# Replacements in an antibody Fv against an AsnC family transcriptional regulator

The starting design was an antibody Fv seated on a short helical stretch and adjoining loop of an AsnC family transcriptional regulator.

Target: MGVSVIAPKEPRRSRPAADETSAAPYAAFDPIDRQILDLLQTDGRIKLSELGRRVRLSPAAVTERVRRLEESGAVTGYGARVSPARLGYGLQAFIRVNPHGGHTLKHPRTLELTARPEVLEVHHVVGQDCWILKVAVTDTVHLEEILEQTSALGRTTTSIVLSTPVEGKPLLPPDRKRP

Starting design: VH: EVQLQESGPSLVKPSQTLSLTCSVTGDSVKGNIWSWIRKFPGNKLEYMGYINQRGETFYHPSLKSRISITRDTSKNQHYLQLSSVTTEDTATYYCANFAMTYWGEGTLVTVSA VL: DIVLTQSPATLSVTPGDSVSLSCRASQSISDDLHWYQQKSHESPRLLIKYANKLLSGIPSRFSGSGSGTDFTLSINSVETEDFGMYFCQQVETDPMTFGGGTKLEIK

Co-folded model of the target and the binder:
Amino acid sequence: MGVSVIAPKEPRRSRPAADETSAAPYAAFDPIDRQILDLLQTDGRIKLSELGRRVRLSPAAVTERVRRLEESGAVTGYGARVSPARLGYGLQAFIRVNPHGGHTLKHPRTLELTARPEVLEVHHVVGQDCWILKVAVTDTVHLEEILEQTSALGRTTTSIVLSTPVEGKPLLPPDRKRP
Amino acid sequence: EVQLQESGPSLVKPSQTLSLTCSVTGDSVKGNIWSWIRKFPGNKLEYMGYINQRGETFYHPSLKSRISITRDTSKNQHYLQLSSVTTEDTATYYCANFAMTYWGEGTLVTVSA
Amino acid sequence: DIVLTQSPATLSVTPGDSVSLSCRASQSISDDLHWYQQKSHESPRLLIKYANKLLSGIPSRFSGSGSGTDFTLSINSVETEDFGMYFCQQVETDPMTFGGGTKLEIK
């Protein structure tokens, strides 16, 4: 979803009661905030002292900036990236699902599927194939097991990943004024 | 190996809140869906509800006004609270994963004055 | 709520007998039906998922059949460790519900 609504400077006027999903829709980020976001996404273990040096802020100032980004929801968390292949997952695939009538993302059978550790991401998208699952599996037999379970929910179309030329790029706020 | 263990008081007085903890080892609470089930005297099982990967909950309608399922992913635990208990809430309480392939040992909770 | 009716309530058999336990749903649940065993002083044990899919590690003498509203758990040549309670569970729609159970006991 990215910036799904072109997030006007007014979005903080949305109702506060919906605040779990409604961090300010588009916060103003200054050039220092942009640098911090870039550096954190490049090296999430960067020390605050080094981060301050790079963006030319005191340790106290950079600490406050980072806290603000975290509390506002711009930075949602930190975690290690892993190589699926090094962990023994020889295949990745995207499975598109066109659900049978009556099957929703909240249906118990769907929840059981999405709870499998091999299901890394589940996306609800527009269109007839309105669910997209990203999976990591050890081999084609393992993929078949997941497909067998998934096919009970609807018609599937599977795309096996051959390679991933681009992934994990830093995402920065748009650098232009809104019209 | 995934293991689940319920803990909490075995005796609760009527009108109090029953509070149970499910401790999970061998798997992460954050990425999974977790369930609570209870078994009444007379061998009747009731699926009480679950908490999903995003922290959203679903409860049996008869319990919805009294039940709360929560989690603490940093402690790798999930919790059951059942308020305003009566003697009819006397049961063995189990936690389980959503697929029901791993169950805790169960804990008997007696509601008695 | 979908009501699952299990019959008989109690079934007394001799080891070596073959038995069938019934679970009937108050409305169609397709094949979204699981079977559990619970022995005295133990937690429930999932035997069969989705009407007929035997879990790994469960003896092949157990089998399940049915779809829609009528489901059967069969045990071919009951062994002494099979005595206990058997429950069905529907997983078609929330709230998921269990049957009242069938007690399999030694004659």
């Amino acid at each position: 979803m990215g910036v799904s609504v072109i997030a006007p400077k007014e979005p903080r006027r949305s109702r506060p009661a919906a605040d779990e999903t409604s961090a300010a829709p588009y916060a103003a980020f200054d050039p220092i905030d942009r640098q911090i976001l870039d550096l954190l996404q490049t090296d999430g273990r960067i020390k605050l002292s080094e981060l301050g040096r790079r963006v030319r802020l005191s340790p106290a100032a950079v600490t406050e900036r980072v806290r603000r980004l975290e509390e506002s929801g711009a930075v949602t968390g930190y975690g290690a990236r892993v190589s699926p292949a090094r962990l023994g997952y020889g295949l990745q695939a995207f499975i598109r699902v066109n659900p049978h009538g009556g099957h929703t993302l909240k249906h118990p059978r769907t929840l059981e599927l999405t709870a499998r550790p091999e299901v890394l991401e589940v996306h609800h998208v527009v269109g007839q194939d309105c669910w997209i699952l990203k999976v990591a599996v050890t081999d084609t037999v393992h993929l078949e097991e997941i497909l067998e379970q998934t096919s009970a929910l609807g018609r599937t179309t599977t795309s096996i990943v051959l390679s991933t030329p681009v992934e994990g790029k830093p995402l920065l706020p748009p650098d232009r004024k809104r019209p | 190996e995934v293991q689940l263990q319920e803990s909490g008081p075995s005796l609760v007085k009527p009108s109090q809140t029953l509070s149970l903890t499910c401790s999970v080892t061998g798997d992460s609470v954050k990425g999974n869906i977790w369930s609570w089930i209870r078994k009444f005297p007379g061998n009747k099982l009731e699926y009480m509800g679950y908490i999903n990967q995003r922290g959203e909950t679903f409860y049996h309608p008869s319990l919805k006004s009294r039940i709360s399922i929560t989690r603490d992913t940093s402690k790798n635990q999930h919790y059951l609270q059942l308020s305003s208990v009566t003697t009819e809430d006397t049961a063995t309480y189990y936690c389980a994963n959503f697929a029901m392939t791993y169950w805790g040992e169960g804990t008997l909770v007696t509601v008695s004055a | 709520d979908i009501v699952l009716t299990q019959s008989p309530a109690t079934l007394s058999v001799t080891p070596g007998d073959s038995v069938s336990l019934s679970c009937r749903a108050s409305q169609s649940i397709s094949d979204d039906l699981h079977w559990y065993q619970q022995k005295s002083h133990e937690s429930p044990r999932l035997l069969i998922k989705y009407a007929n899919k035997l879990l790994s590690g469960i003896p092949s003498r157990f089998s399940g059949s049915g779809s829609g509203t009528d489901f059967t758990l069969s045990i071919n040549s009951v062994e002494t460790e099979d005595f206990g309670m058997y429950f069905c569970q529907q997983v078609e729609t929330d709230p998921m519900t269990f049957g009242g159970g069938t007690k399999l006991e030694i004659k």

Numbering is sequential along each chain. Binder residues are marked heavy or light, and all others belong to the target.

The heavy chain covered nonpolar Pro108, Leu111 and Ala115, while the light chain formed salt bridges with Arg109 and Glu112. All structures and outcomes were computed, not measured in experiments.

## Trial 1: heavy Tyr50 to Phe, heavy Phe98 to Tyr

Heavy Tyr50 lay against Leu111, and heavy Phe98 against Pro108, Leu111 and Glu112. The prediction was that swapping the rings left binding about the same, so the starting design remained the running best. The pose shifted, but both rings kept their partners, suggesting that packing mattered more than the hydroxyl.

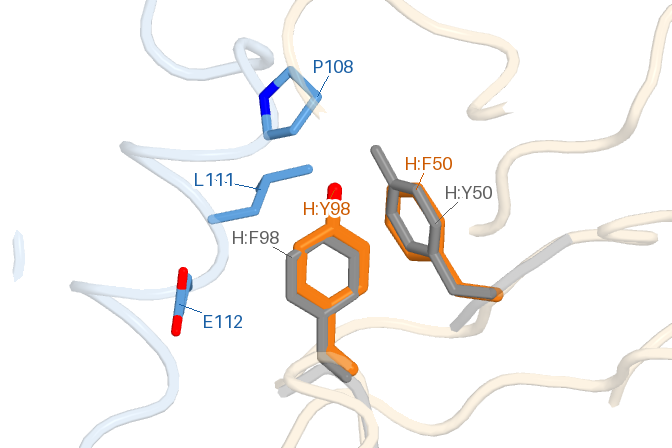
Heavy Tyr50 to Phe and Phe98 to Tyr (old gray, new orange) beside Pro108, Leu111 and Glu112 (blue), with the old binder overlaid on the new pose. These views use one predicted model apiece and draw its polar contacts as dashes; the discussion ignores those that don't recur across predictions.

## Trial 2: heavy Asn52 to Asp, light Asp32 to Asn

Heavy Asn52 had no stable contact, while light Asp32 formed a salt bridge with Arg109. The variant was predicted to be a better binder and became the running best. Light Asn32 hydrogen-bonded to Arg109, and heavy Asp52 remained unengaged. With light Asp31 already pairing with that arginine, a neutral partner may have been cheaper to bury than a second acid.

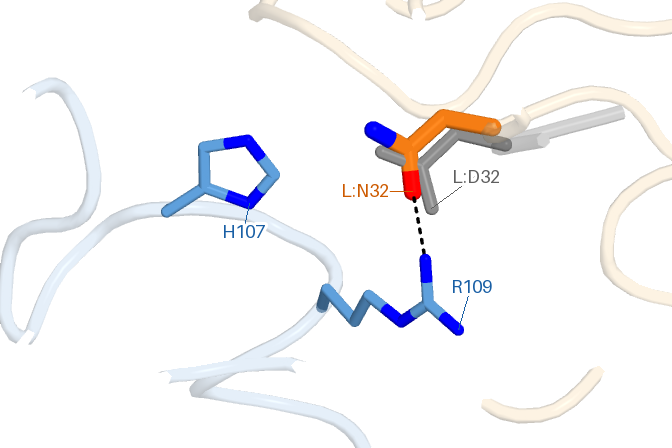
Light Asp32 to Asn beside His107 and Arg109.

## Trial 3: heavy Glu56 to Asn, light Val91 to Pro

Heavy Glu56 lacked a consistent partner, and light Val91 grazed His107, Pro108 and Arg109. As modelled, the variant seemed to bind far less strongly than the running best. The pose moved, and light Pro91 brushed only Pro108. Proline restricts the backbone and may have distorted the CDR-L3 loop.

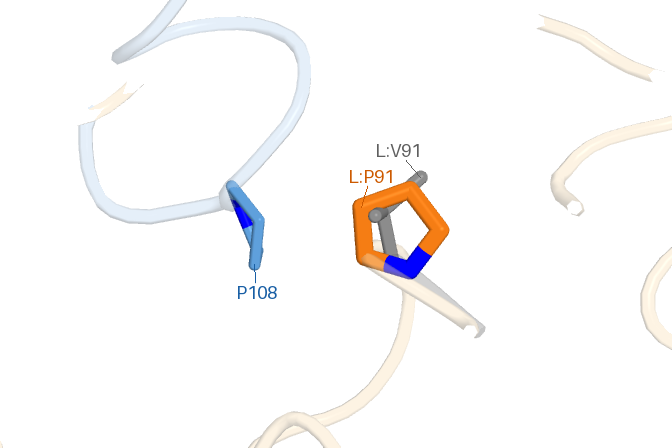
Light Val91 to Pro beside Pro108.

## Trial 4: light Asn32 to Asp, light Asp94 to Glu

Light Asn32 hydrogen-bonded to Arg109, and light Asp94 skimmed Lys106 and Pro108. Relative to the running best, these replacements weakened the predicted association. The salt bridge returned, and light Glu94 added only faint contact with Leu111. This fitted a preference for light Asn32, although the longer acid could also have contributed.

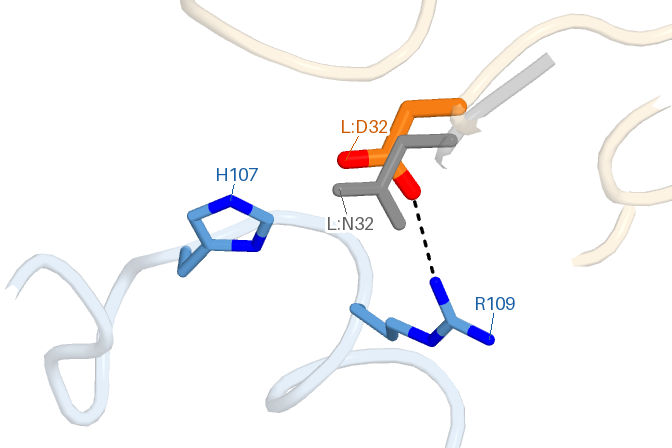
Light Asn32 to Asp beside His107 and Arg109.

## Trial 5: heavy Tyr50 to Phe, light Asp31 to Asn, light Asn32 to Thr

Heavy Tyr50 rested on Leu111, while both light residues held Arg109. The replacements made computed binding far worse, and no reliable pose emerged. Since heavy Phe50 had been tolerated in trial 1, disturbing the arginine's partners was the likelier cause.

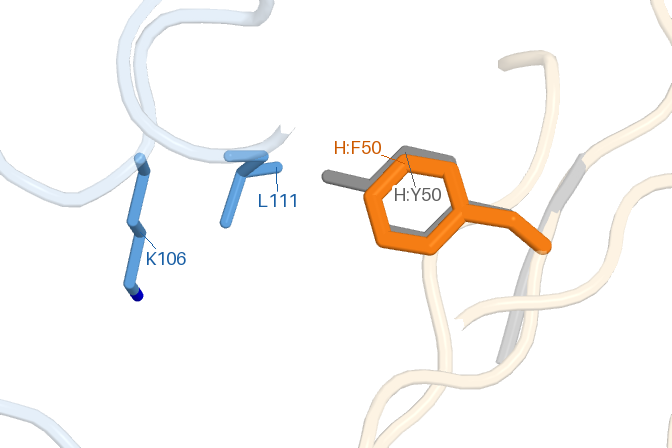
Heavy Tyr50 to Phe near Lys106 and Leu111, overlaid on the earlier pose.

## Trial 6: heavy Arg54 to Lys, light Asp31 to Leu, light Tyr50 to Leu

Heavy Arg54 made no lasting contact. Light Asp31 paired with Arg109, while light Tyr50 lay against Arg109 and Glu112, hydrogen-bonding to the latter. The variant was expected to be a much poorer binder than the running best and could not be placed reliably. Leucine side chains offer neither charge nor hydrogen bonds, which probably left these charged residues poorly matched.

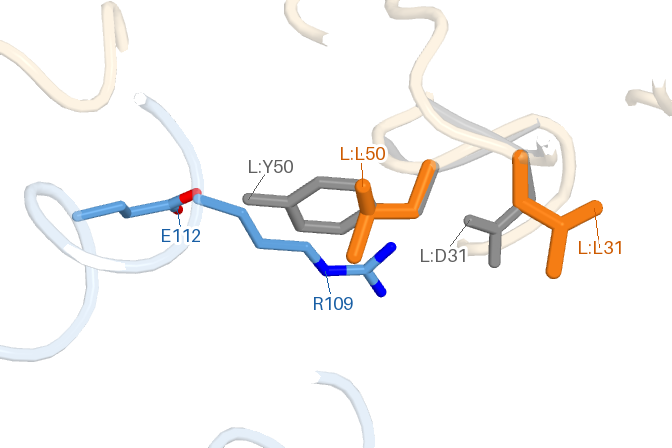
Light Asp31 and Tyr50, each to Leu, near Arg109 and Glu112, overlaid on the earlier pose.

## Trial 7: heavy Gly55 to Ala, light Asp94 to Gln

Heavy Gly55 had no regular partner, and light Asp94 only just reached Lys106 and Pro108. In the model, the variant seemed to bind more strongly, and it became the running best. In a shifted pose, light Gln94 hydrogen-bonded to the Lys106 backbone and settled against Pro108. Its longer, neutral side chain plausibly helped, although heavy Ala55, still unengaged, could have acted indirectly.

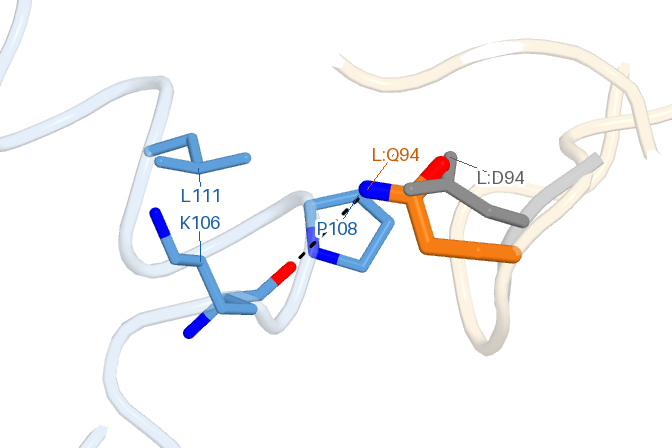
Light Asp94 to Gln beside Lys106, Pro108 and Leu111.

## Trial 8: light Tyr50 to Leu, light Thr93 to Ile

Light Tyr50 spanned Arg109 and Glu112, and light Thr93 grazed Pro108. Relative to the running best, the pair weakened the computed association. The pose shifted, light Leu50 kept only Arg109, and light Ile93 found no stable contact. A new hydrogen bond from light Glu92 to His107 apparently did not offset losing the tyrosine's hold on Glu112.

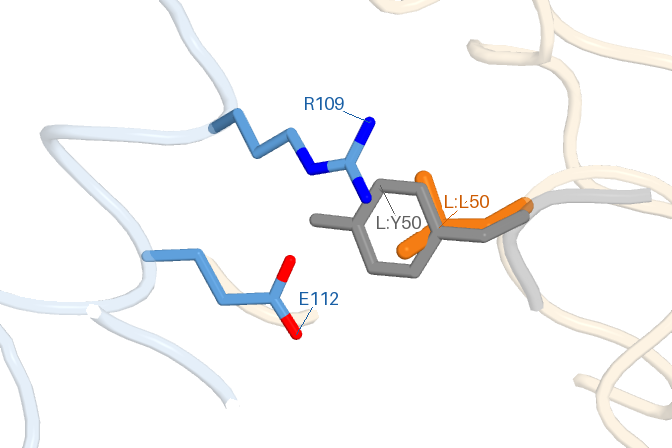
Light Tyr50 to Leu beside Arg109 and Glu112.

## Trial 9: heavy Asn32 to Gly, light Thr93 to Ala, light Gln94 to Leu

Heavy Asn32 brushed Ala115 and light Thr93 brushed Pro108, while light Gln94 engaged Pro108 and the Lys106 backbone. The replacements made predicted binding better, and all three were carried forward. Light Leu94 gave up the hydrogen bond but stayed against Pro108, and the other two contacts remained marginal. A nonpolar side chain may have suited the proline ring better, though its effect was not isolated.

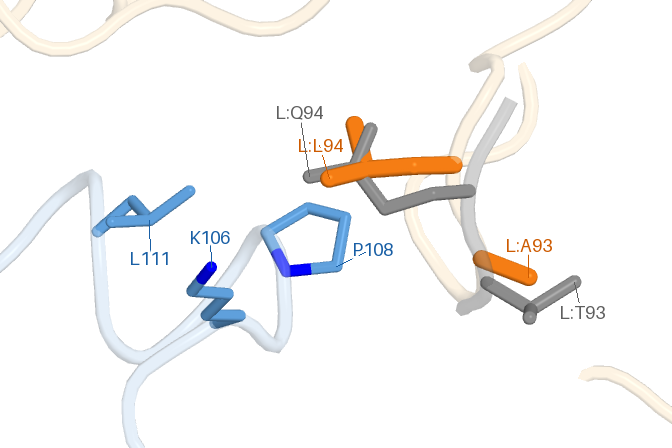
Light Gln94 to Leu and Thr93 to Ala beside Lys106, Pro108 and Leu111.

## Trial 10: light Val91 to Ala, light Ala93 to Thr

Light Val91 skimmed His107, Pro108 and Arg109, and light Ala93 skimmed Pro108. The variant was predicted to be on par with the running best, which was retained. Both positions kept their faint contacts, suggesting that they contributed little, although light Tyr50 lost its packing against Glu112.

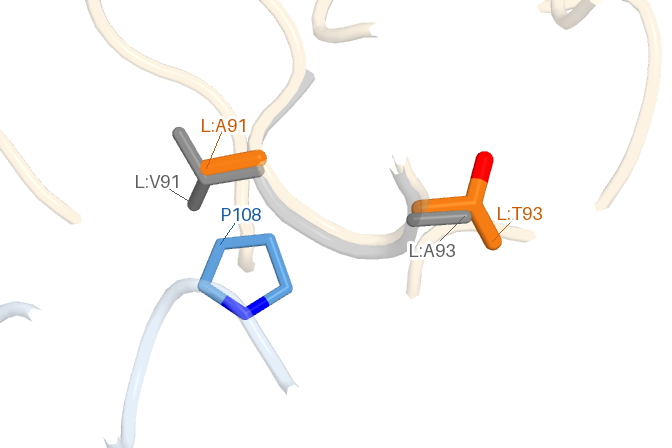
Light Val91 to Ala and Ala93 to Thr beside Pro108.

## Trial 11: heavy Gly31 to Asp, light Asp31 to Leu, light Glu92 to Met

Heavy Gly31 grazed Ala115, light Asp31 paired with Arg109, and the light Glu92 backbone hydrogen-bonded to His107. The modelled variant seemed to bind far less strongly than the running best. It had no dependable pose, so losing the salt bridge was only a plausible explanation.

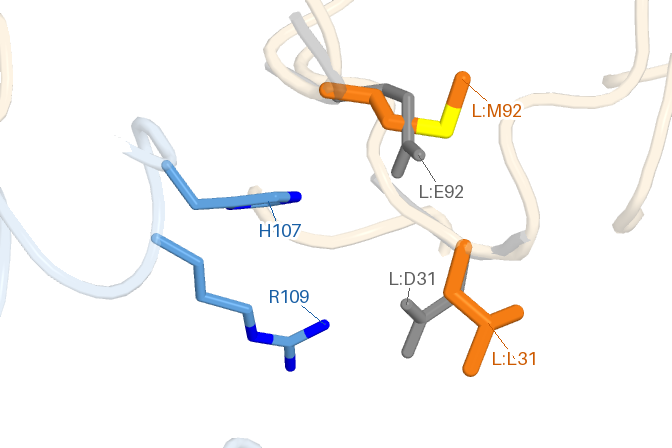
Light Glu92 to Met and Asp31 to Leu near His107 and Arg109, overlaid on the earlier pose.

## Trial 12: light Tyr50 to Glu, light Met96 to Ala

Light Tyr50 contacted Arg109 and Glu112, and light Met96 rested on Pro108. Relative to the running best, the replacements weakened the predicted association. Light Glu50 formed a salt bridge with Arg109 but sat near the like-charged Glu112, and light Ala96 lost Pro108. Glu112 lost its contacts with light Lys49 and heavy Ala99 while gaining a hydrogen bond from light His34, and light Asn32 gained packing against Arg109. Repulsion and lost contacts probably outweighed the gains.

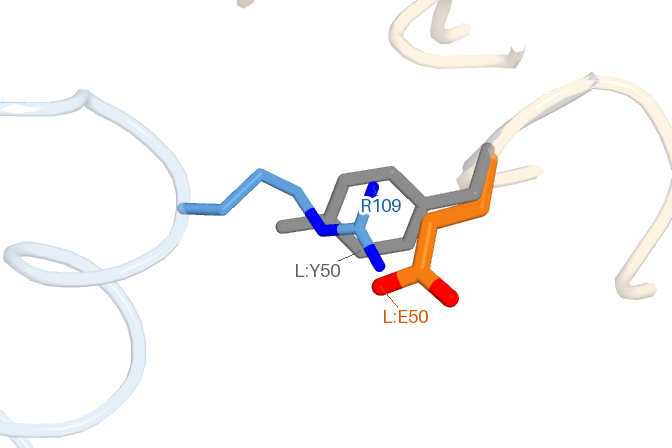
Light Tyr50 to Glu beside Arg109, with the old binder overlaid on the new pose.

## Trial 13: heavy Ile33 to Lys, heavy Phe98 to Arg

Heavy Ile33 covered Leu111 and Ala115, and heavy Phe98 covered Pro108, Leu111 and Glu112. The replacements made computed binding far worse, leaving no trustworthy pose. Burying two positive charges against a largely nonpolar patch was probably too costly, even near Glu112.

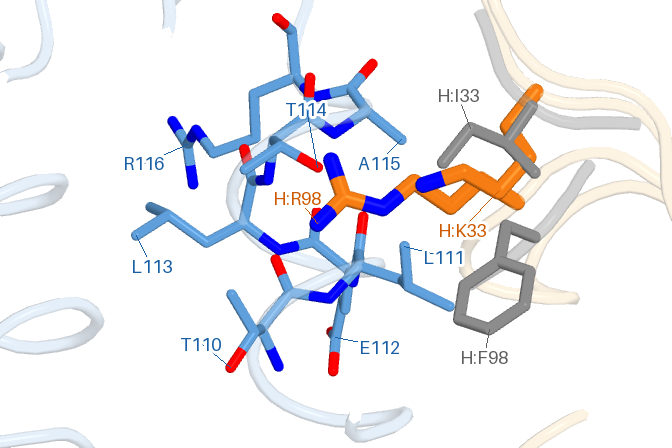
Heavy Ile33 to Lys and Phe98 to Arg near Thr110 through Arg116, overlaid on the earlier pose.

## Trial 14: light Asn32 to Asp, light Tyr50 to Phe, light Glu92 to Leu

The old residues hydrogen-bonded to Arg109, Glu112 and His107, respectively. The variant was expected to be a far poorer binder than the running best. Light Asp32 formed a salt bridge with Arg109 and light Leu92 preserved the backbone bond, but light Phe50 contacted only Arg109. Losing the tyrosine hydroxyl may have compounded the cost of restoring the acid.

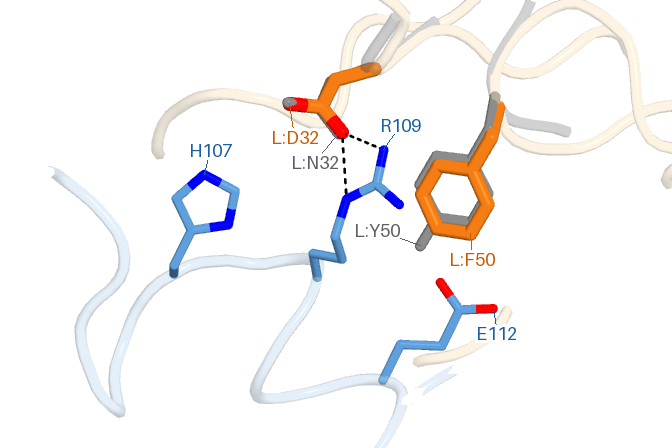
Light Tyr50 to Phe and Asn32 to Asp beside His107, Arg109 and Glu112.

## Trial 15: heavy Ile33 to Tyr, light Asp31 to Phe, light Leu94 to Phe

Heavy Ile33 met Leu111 and Ala115, light Asp31 paired with Arg109, and light Leu94 lay against Pro108. By prediction, the variant seemed to bind much less strongly than the running best. Its placement was unresolved, but bulky rings and the missing acid could both have contributed.

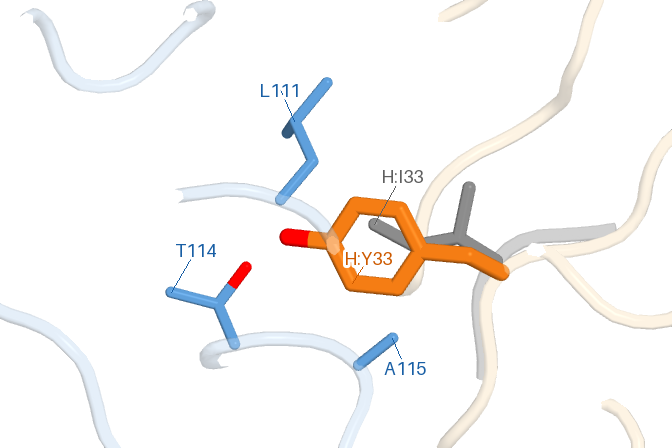
Heavy Ile33 to Tyr near Leu111, Thr114 and Ala115, overlaid on the earlier pose.

## The replacements carried forward

The overall best design came from trial 9 and was predicted to bind far better than the start. It carried heavy Gly32, Asp52 and Ala55, and light Asn32, Ala93 and Leu94.

Final design: VH: EVQLQESGPSLVKPSQTLSLTCSVTGDSVKGGIWSWIRKFPGNKLEYMGYIDQRAETFYHPSLKSRISITRDTSKNQHYLQLSSVTTEDTATYYCANFAMTYWGEGTLVTVSA VL: DIVLTQSPATLSVTPGDSVSLSCRASQSISDNLHWYQQKSHESPRLLIKYANKLLSGIPSRFSGSGSGTDFTLSINSVETEDFGMYFCQQVEALPMTFGGGTKLEIK

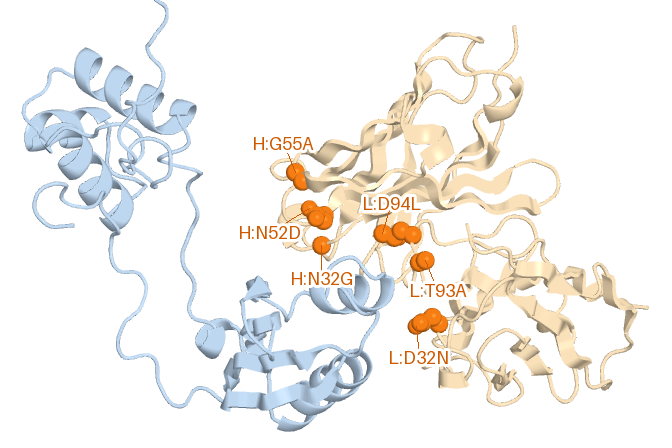
The final complex, with the target pale blue, the binder pale orange and side chains differing from the start as orange spheres.

## What the target wanted

The predictions favored nonpolar or aromatic cover for Pro108, Leu111 and Ala115, supplied by heavy Ile33, Tyr50 and Phe98 and by light Leu94 and Met96.

Around the charged residues, they favored one opposite charge plus a neutral hydrogen-bonding partner: light Asp31 and Asn32 for Arg109, and light Lys49 and Tyr50 for Glu112, which also rested against heavy Ala99. Hydrogen bonds from heavy Gln53 to the Thr114 backbone and from the light Glu92 backbone to His107 completed the interface.

Because replacements came in groups, individual effects remained inferences. The predictions disfavored variants that removed light Asp31 or Tyr50, restored light Asp32, introduced light Pro91, put positive charges at heavy positions 33 and 98, or placed a bulky ring at heavy position 33.